The binder covered a patch of riboflavin kinase from Bacteroidota made mostly of loops, where prolines and other nonpolar side chains sat among charged ones.

Target sequence: MKVEAVIKQGHGVASGKAKDPRYPKGTLQAQSQHFSQKGLDLSPYFLGTINLDIAPFSFKILHPKHFLENINWSRFIPPENFYFFDVSLHINENSYKGLIYMPDPATKAEHFQNPTILELLLPKIDGLNYGDAVTIEVDDEQIELKKTLEKPDQK

Starting 81-residue minibinder: MELSDEELDRITDSREILRYIRARFGDDFDGFVDFHLRSRRRLGLSEQGKVHEYARDRYFHELSAEQQVRLVAAVDADDAQ

The two are predicted to dock like this:
Amino acid sequence: MKVEAVIKQGHGVASGKAKDPRYPKGTLQAQSQHFSQKGLDLSPYFLGTINLDIAPFSFKILHPKHFLENINWSRFIPPENFYFFDVSLHINENSYKGLIYMPDPATKAEHFQNPTILELLLPKIDGLNYGDAVTIEVDDEQIELKKTLEKPDQK
Amino acid sequence: MELSDEELDRITDSREILRYIRARFGDDFDGFVDFHLRSRRRLGLSEQGKVHEYARDRYFHELSAEQQVRLVAAVDADDAQ
């Protein structure tokens, strides 16, 4: 399934640009060896995420490509679960394969997350700007992207 | 208003713990540091410890850059003992 999305500025937590003293090189760098020990190698990807706003779509987890449980990657928070889904990003006649990176929503209160934001692990891509429109393509067996149904209009 | 450990441990929603932290420690950073270290030692990796840690992780982002550095240093010093 293909969905239009907009590149959004994140907080820089994954890459370390947020300057969080708990994770000076970012959360992905801190997590990567733990993912590797569970069989997921992030070396093909830039160690940072591209944040995409998929509104008006939201997501429903089906059968993730990888589901890594109980990853104890931080001295400051409890072990977390992580979902990964195959994704392709299409921009300017180019296509890039990567993964949707999703810390388990069930371990965070719904009020702490925006359900229309997806984080993507991709190879380094030059020339991306905040506000750029892109198309993403997901595997419908792994994750469902779905518009919120509107009530019938009253006339 | 200050809640006992037993009262806090009956709270299963991280949002309620976060509201308590904001109300109790919003102008008392040293008190928050003490609360954080005591809760961390007391609860560890228990299910209630997870609820508290998620709330404190969210609150961490509300701290100033200086306070964040000081909290990390306090955790490091506590772990070294």

The binder's fourth and fifth helices supplied most of the contacts, meeting the target around P21 and R22, along R75 to P78, and near T107 to F112. Every structure and outcome here was computed, and no affinity was measured. Each round made substitutions in the running best, initially the starting design.

In round 1, V72I loosened the binder's predicted hold on the target. V72, on the fifth helix, had nestled against the target's P21, R22 and F76. Isoleucine adds just one carbon, yet the variant could not be placed reliably, suggesting little spare room there.

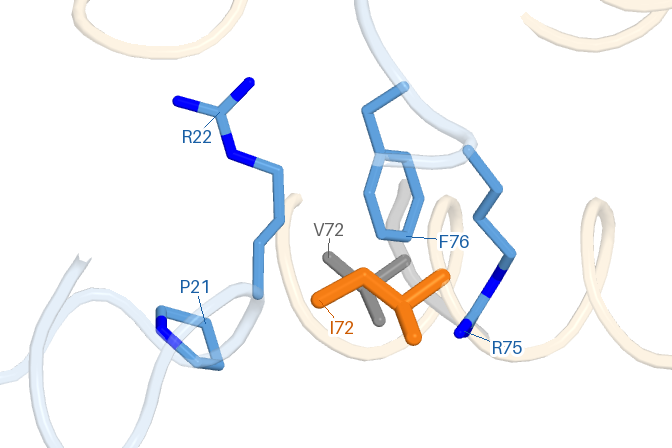
V72I near the target's P21, R22, R75 and F76, with the old side chain gray, the new one orange and target residues blue. The close-ups each come from a single predicted structure, whose polar contacts are dashed; only those that persist from model to model count as bonds in the text.

After round 2's S14K and V72D, predicted affinity was far lower, and the pose was uncertain. S14, on the second helix, had made no consistent target contact. Aspartate at 72 would put a charge against the target's proline and phenylalanine rings, a plausible cost, though S14K may have contributed.

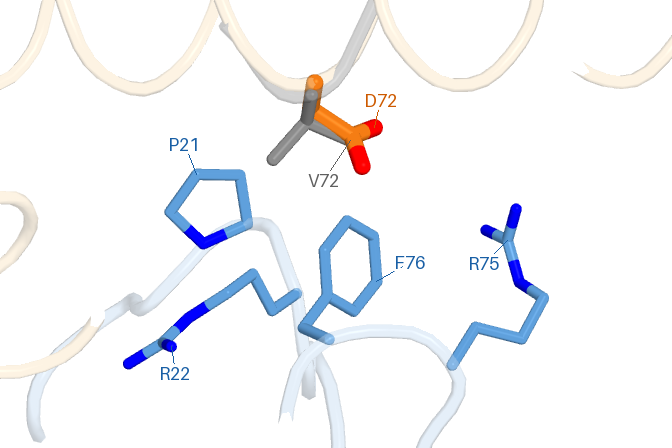
V72D overlaid on the earlier pose, with the target's P21, R22, R75 and F76.

For predicted binding, round 3's Q68Y was very harmful. Q68, on the fifth helix, had rested against the target's P21. Aromatic rings often pair well with proline, but no dependable pose emerged, so tyrosine may have been too bulky here.

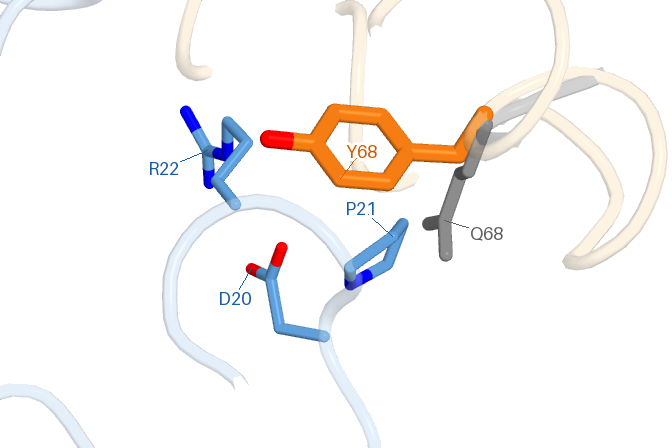
Q68Y overlaid on the earlier pose, beside the target's D20, P21 and R22.

Round 4's Q68L and V72L variant fell far short of the running best in modelled binding. Both original side chains had touched the target's P21, and with the leucines the binder's placement became doubtful. Shape may matter more than greasiness around this proline, though the two effects could not be separated.

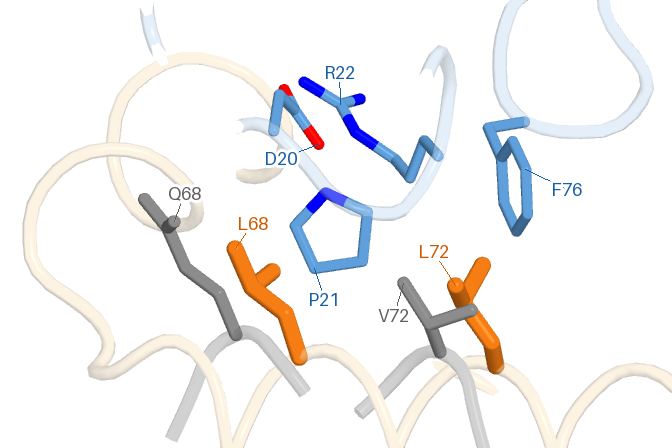
Q68L and V72L with the target's D20, P21, R22 and F76.

In round 5, R40D and K50W left the predicted grip much looser, with no trustworthy pose. R40, on the third helix, had hydrogen-bonded to the backbone of the target's R75, while K50, on the fourth, lay against P78. Aspartate cannot donate that bond and tryptophan might crowd the proline, so either could have been responsible.

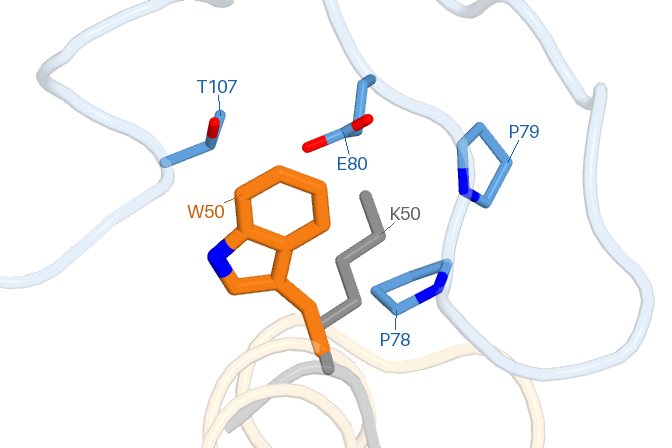
K50W overlaid on the earlier pose, near the target's P78, P79, E80 and T107.

With L18D and Y54F in round 6, computed affinity dropped and the pose was unclear. Y54, on the fourth helix, had touched the target's P78 and T107, and phenylalanine removed its hydroxyl. L18, on the second helix, had no regular target contact, but a charge there might have disturbed the binder's own fold.

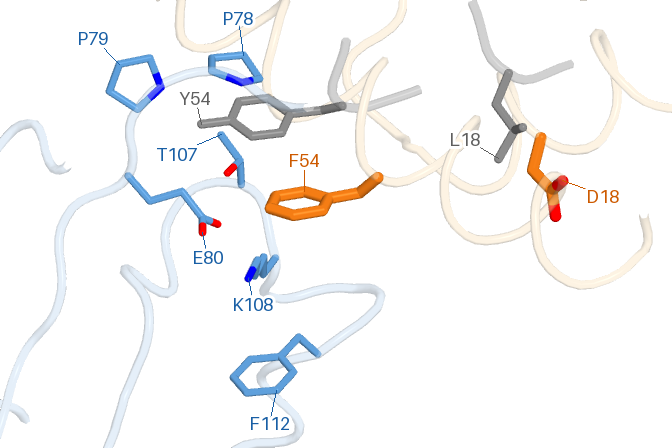
Y54F and L18D, with the target's P78, P79, E80, T107, K108 and F112.

Round 7's A65K benefited predicted binding and was carried forward. On the fifth helix, alanine had made no lasting contact, whereas lysine hydrogen-bonded to the backbone of the target's A18 and K19. Its long reach and amino group probably suited the exposed carbonyls of that loop. The binder's R15 also gained contact with the target's E110, and its E53 with I77.

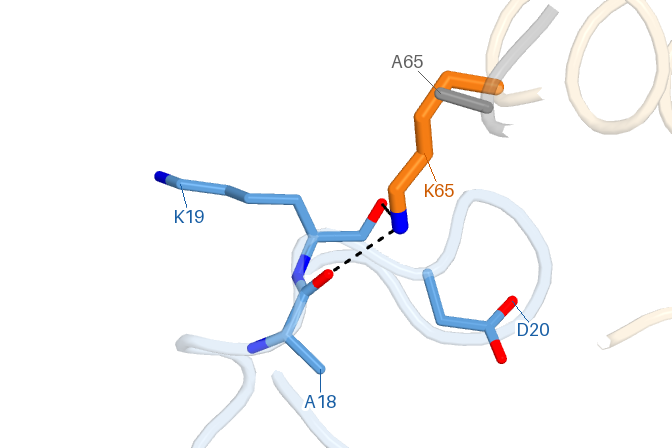
A65K beside the target's A18, K19 and D20.

The D57Q variant of round 8 badly underperformed the running best in predicted binding. D57, on the fourth helix, had formed a salt bridge with the target's R22 and leaned on I77. Glutamine is longer and neutral, and the lack of a convincing pose suggested that the charge pair was an anchor.

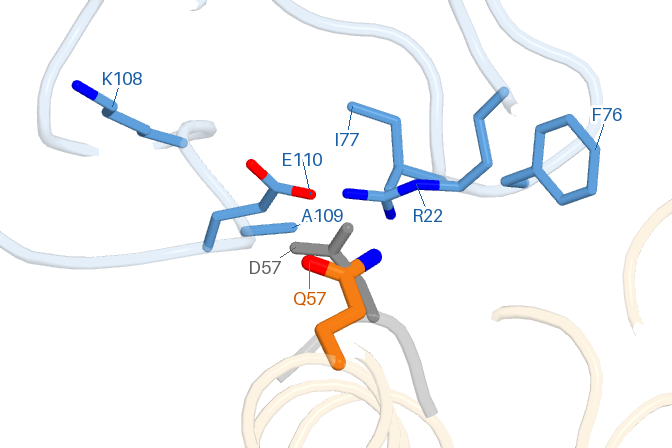
D57Q among the target's R22, F76, I77, K108, A109 and E110.

In round 9, Y54R left the modelled hold about as it was, and was not kept. In the running best, Y54 touched the target's P78 and hydrogen-bonded to the T107 backbone. Arginine only grazed P78, and the binder's R15 lost contact with E110. Those tyrosine contacts were apparently dispensable.

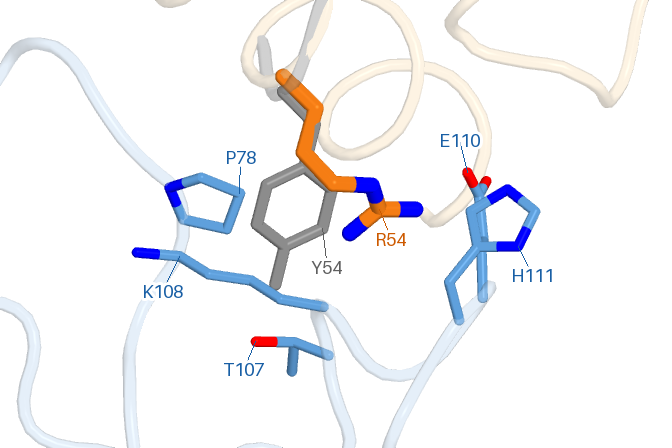
Y54R with the target's P78, T107, K108, E110 and H111.

After R58T in round 10, expected affinity was lower. R58, on the fourth helix, had lain against the target's H111. Threonine was probably too short to reach it and removed a positive charge near E110, though the variant's pose was too uncertain to confirm this.

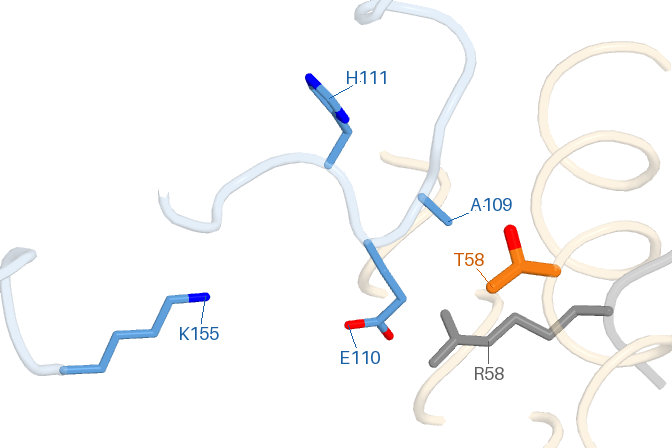
R58T with the target's A109, E110, H111 and K155.

Round 11's R40Y and Q68R did great harm to predicted binding, leaving no reliable pose. By then the binder's R40 only brushed the target's R75, while Q68 still met P21. Arginine at 68 might have been too large, or repelled by the target's nearby R22, but neither substitution was tested alone.

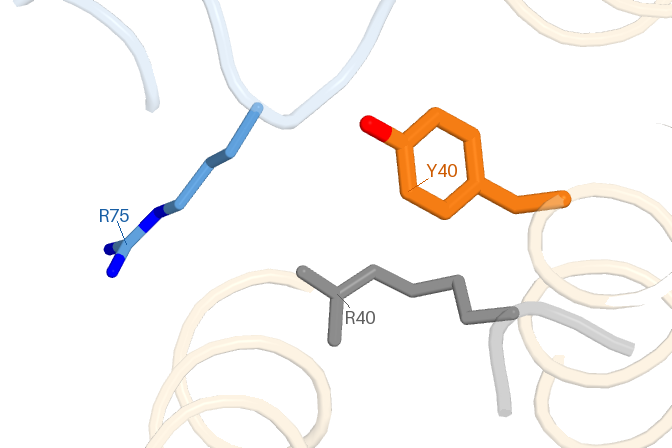
R40Y beside the target's R75.

Round 12's Q68Y variant, now carrying K65, trailed the running best by a wide margin in computed binding. Replacing the glutamine beside the target's P21 again left the pose unresolved, so the added lysine had not made tyrosine tolerable.

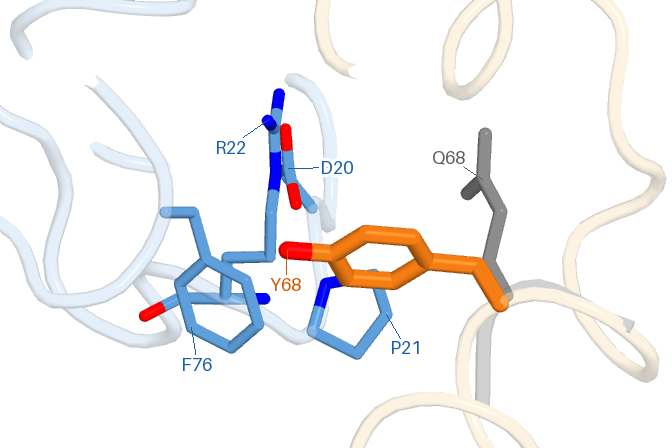
Q68Y overlaid on the earlier pose, with the target's D20, P21, R22 and F76.

In round 13, R40Y and E53M made the predicted hold much tighter, and both were kept. Tyrosine at 40 skimmed the target's R75, as arginine had. On the fourth helix, E53 had touched the target's I77 and P78; methionine reached these and F76, although the binder's V72 lost contact with F76. A flexible, nonpolar side chain plausibly suited this greasy stretch better than a charged one, but the pairing left the credit unsettled.

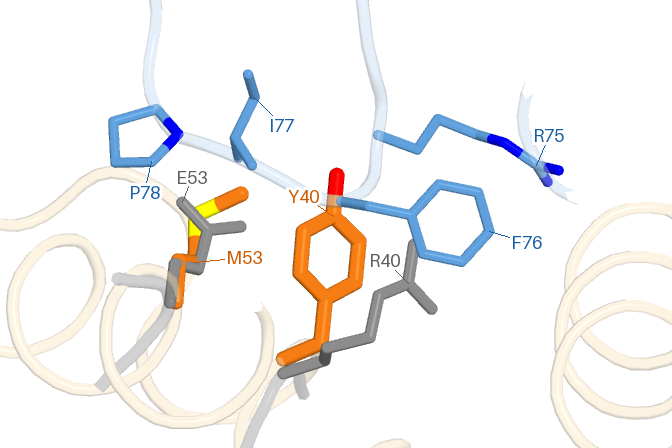
E53M and R40Y along the target's R75, F76, I77 and P78.

After round 14's K50M, predicted affinity was essentially unchanged, and lysine stayed. Both side chains rested on the target's P78, suggesting that a slender chain mattered more here than its charge.

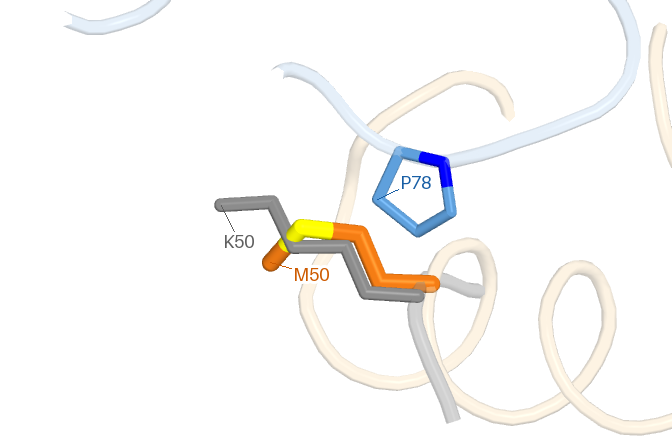
K50M next to the target's P78.

For modelled binding, round 15's K50Y was strongly detrimental. Tyrosine kept lysine's contact with the target's P78, touched T107 and hydrogen-bonded to the P79 backbone, while the binder's F60 gained contact with D20. These additions did not explain the loss, though accommodating the ring may have shifted the binder unfavorably.

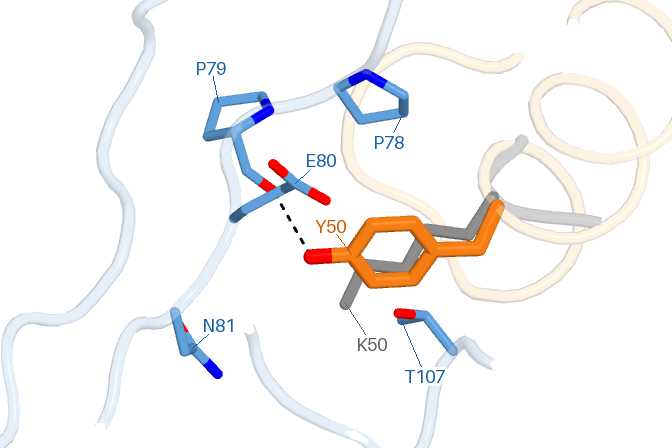
K50Y near the target's P78, P79, E80, N81 and T107, with the old binder overlaid on the new pose.

Round 16's Q68F and D79W variant was predicted to bind far less well than the running best, and had no credible pose. Phenylalanine put another ring where glutamine had met the target's P21. Tryptophan removed the salt bridge from D79, on the fifth helix, to the target's R75. Either could have been costly.

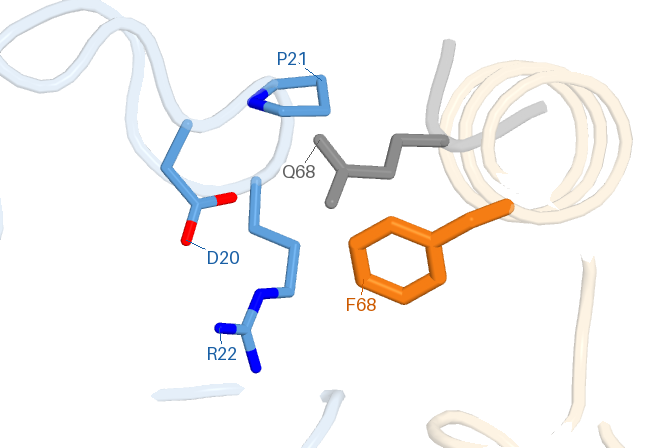
Q68F beside the target's D20, P21 and R22.

In round 17, Y40R and Q48P tightened the predicted hold and were retained. Where tyrosine had grazed the target's R75, the restored arginine brought a like charge close to it. Position 48, on the fourth helix, had no persistent target contact before or after. The contacts did not explain the gain; proline may have stiffened the binder locally, but its effect was not isolated.

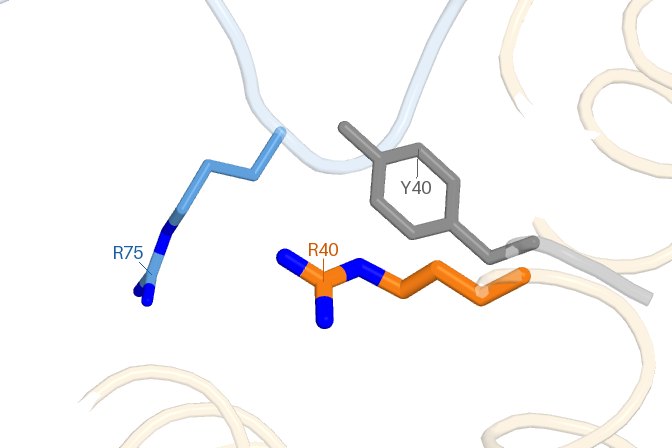
Y40R beside the target's R75.

That design was the overall best, carrying Q48P, E53M and A65K. It had a confidently modelled interface and far better predicted binding than the start.

Final sequence: MELSDEELDRITDSREILRYIRARFGDDFDGFVDFHLRSRRRLGLSEPGKVHMYARDRYFHELSKEQQVRLVAAVDADDAQ

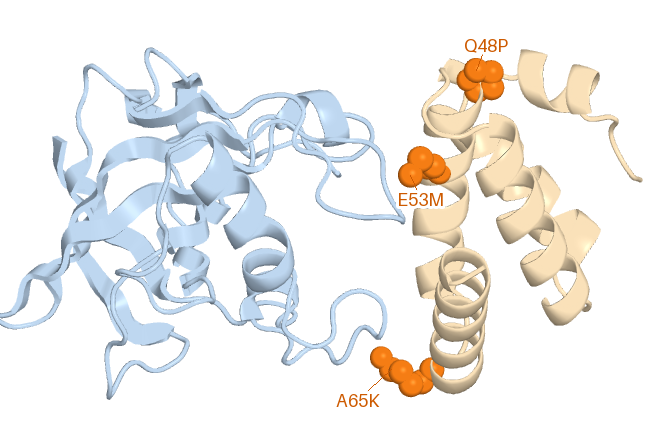
The final complex, with the target pale blue, the binder pale orange and side chains that differ from the start as orange spheres.

The predictions favor a binder that fits the target's loops closely and pairs with their charges. Against the target's F76, I77 and P78, they point to flexible, nonpolar methionine at binder position 53, though it was never tested alone. Position 50 suits a slender lysine or methionine, while 54 accepts tyrosine or arginine. Around the target's P21, they favor compact V72 and polar Q68, alongside the unvaried F60 and V69.

Among polar contacts, they favor D57 opposite the target's R22, K65 reaching the backbone near K19, and a long arginine at 58 for E110 and H111. The binder's D76 and D79 paired with the target's R75, though their individual worth was not established. The predictions argue against tyrosine at 50 or 68, enlarging 72, neutralizing 57 and shortening 58, and against assuming that extra contacts mean a better design.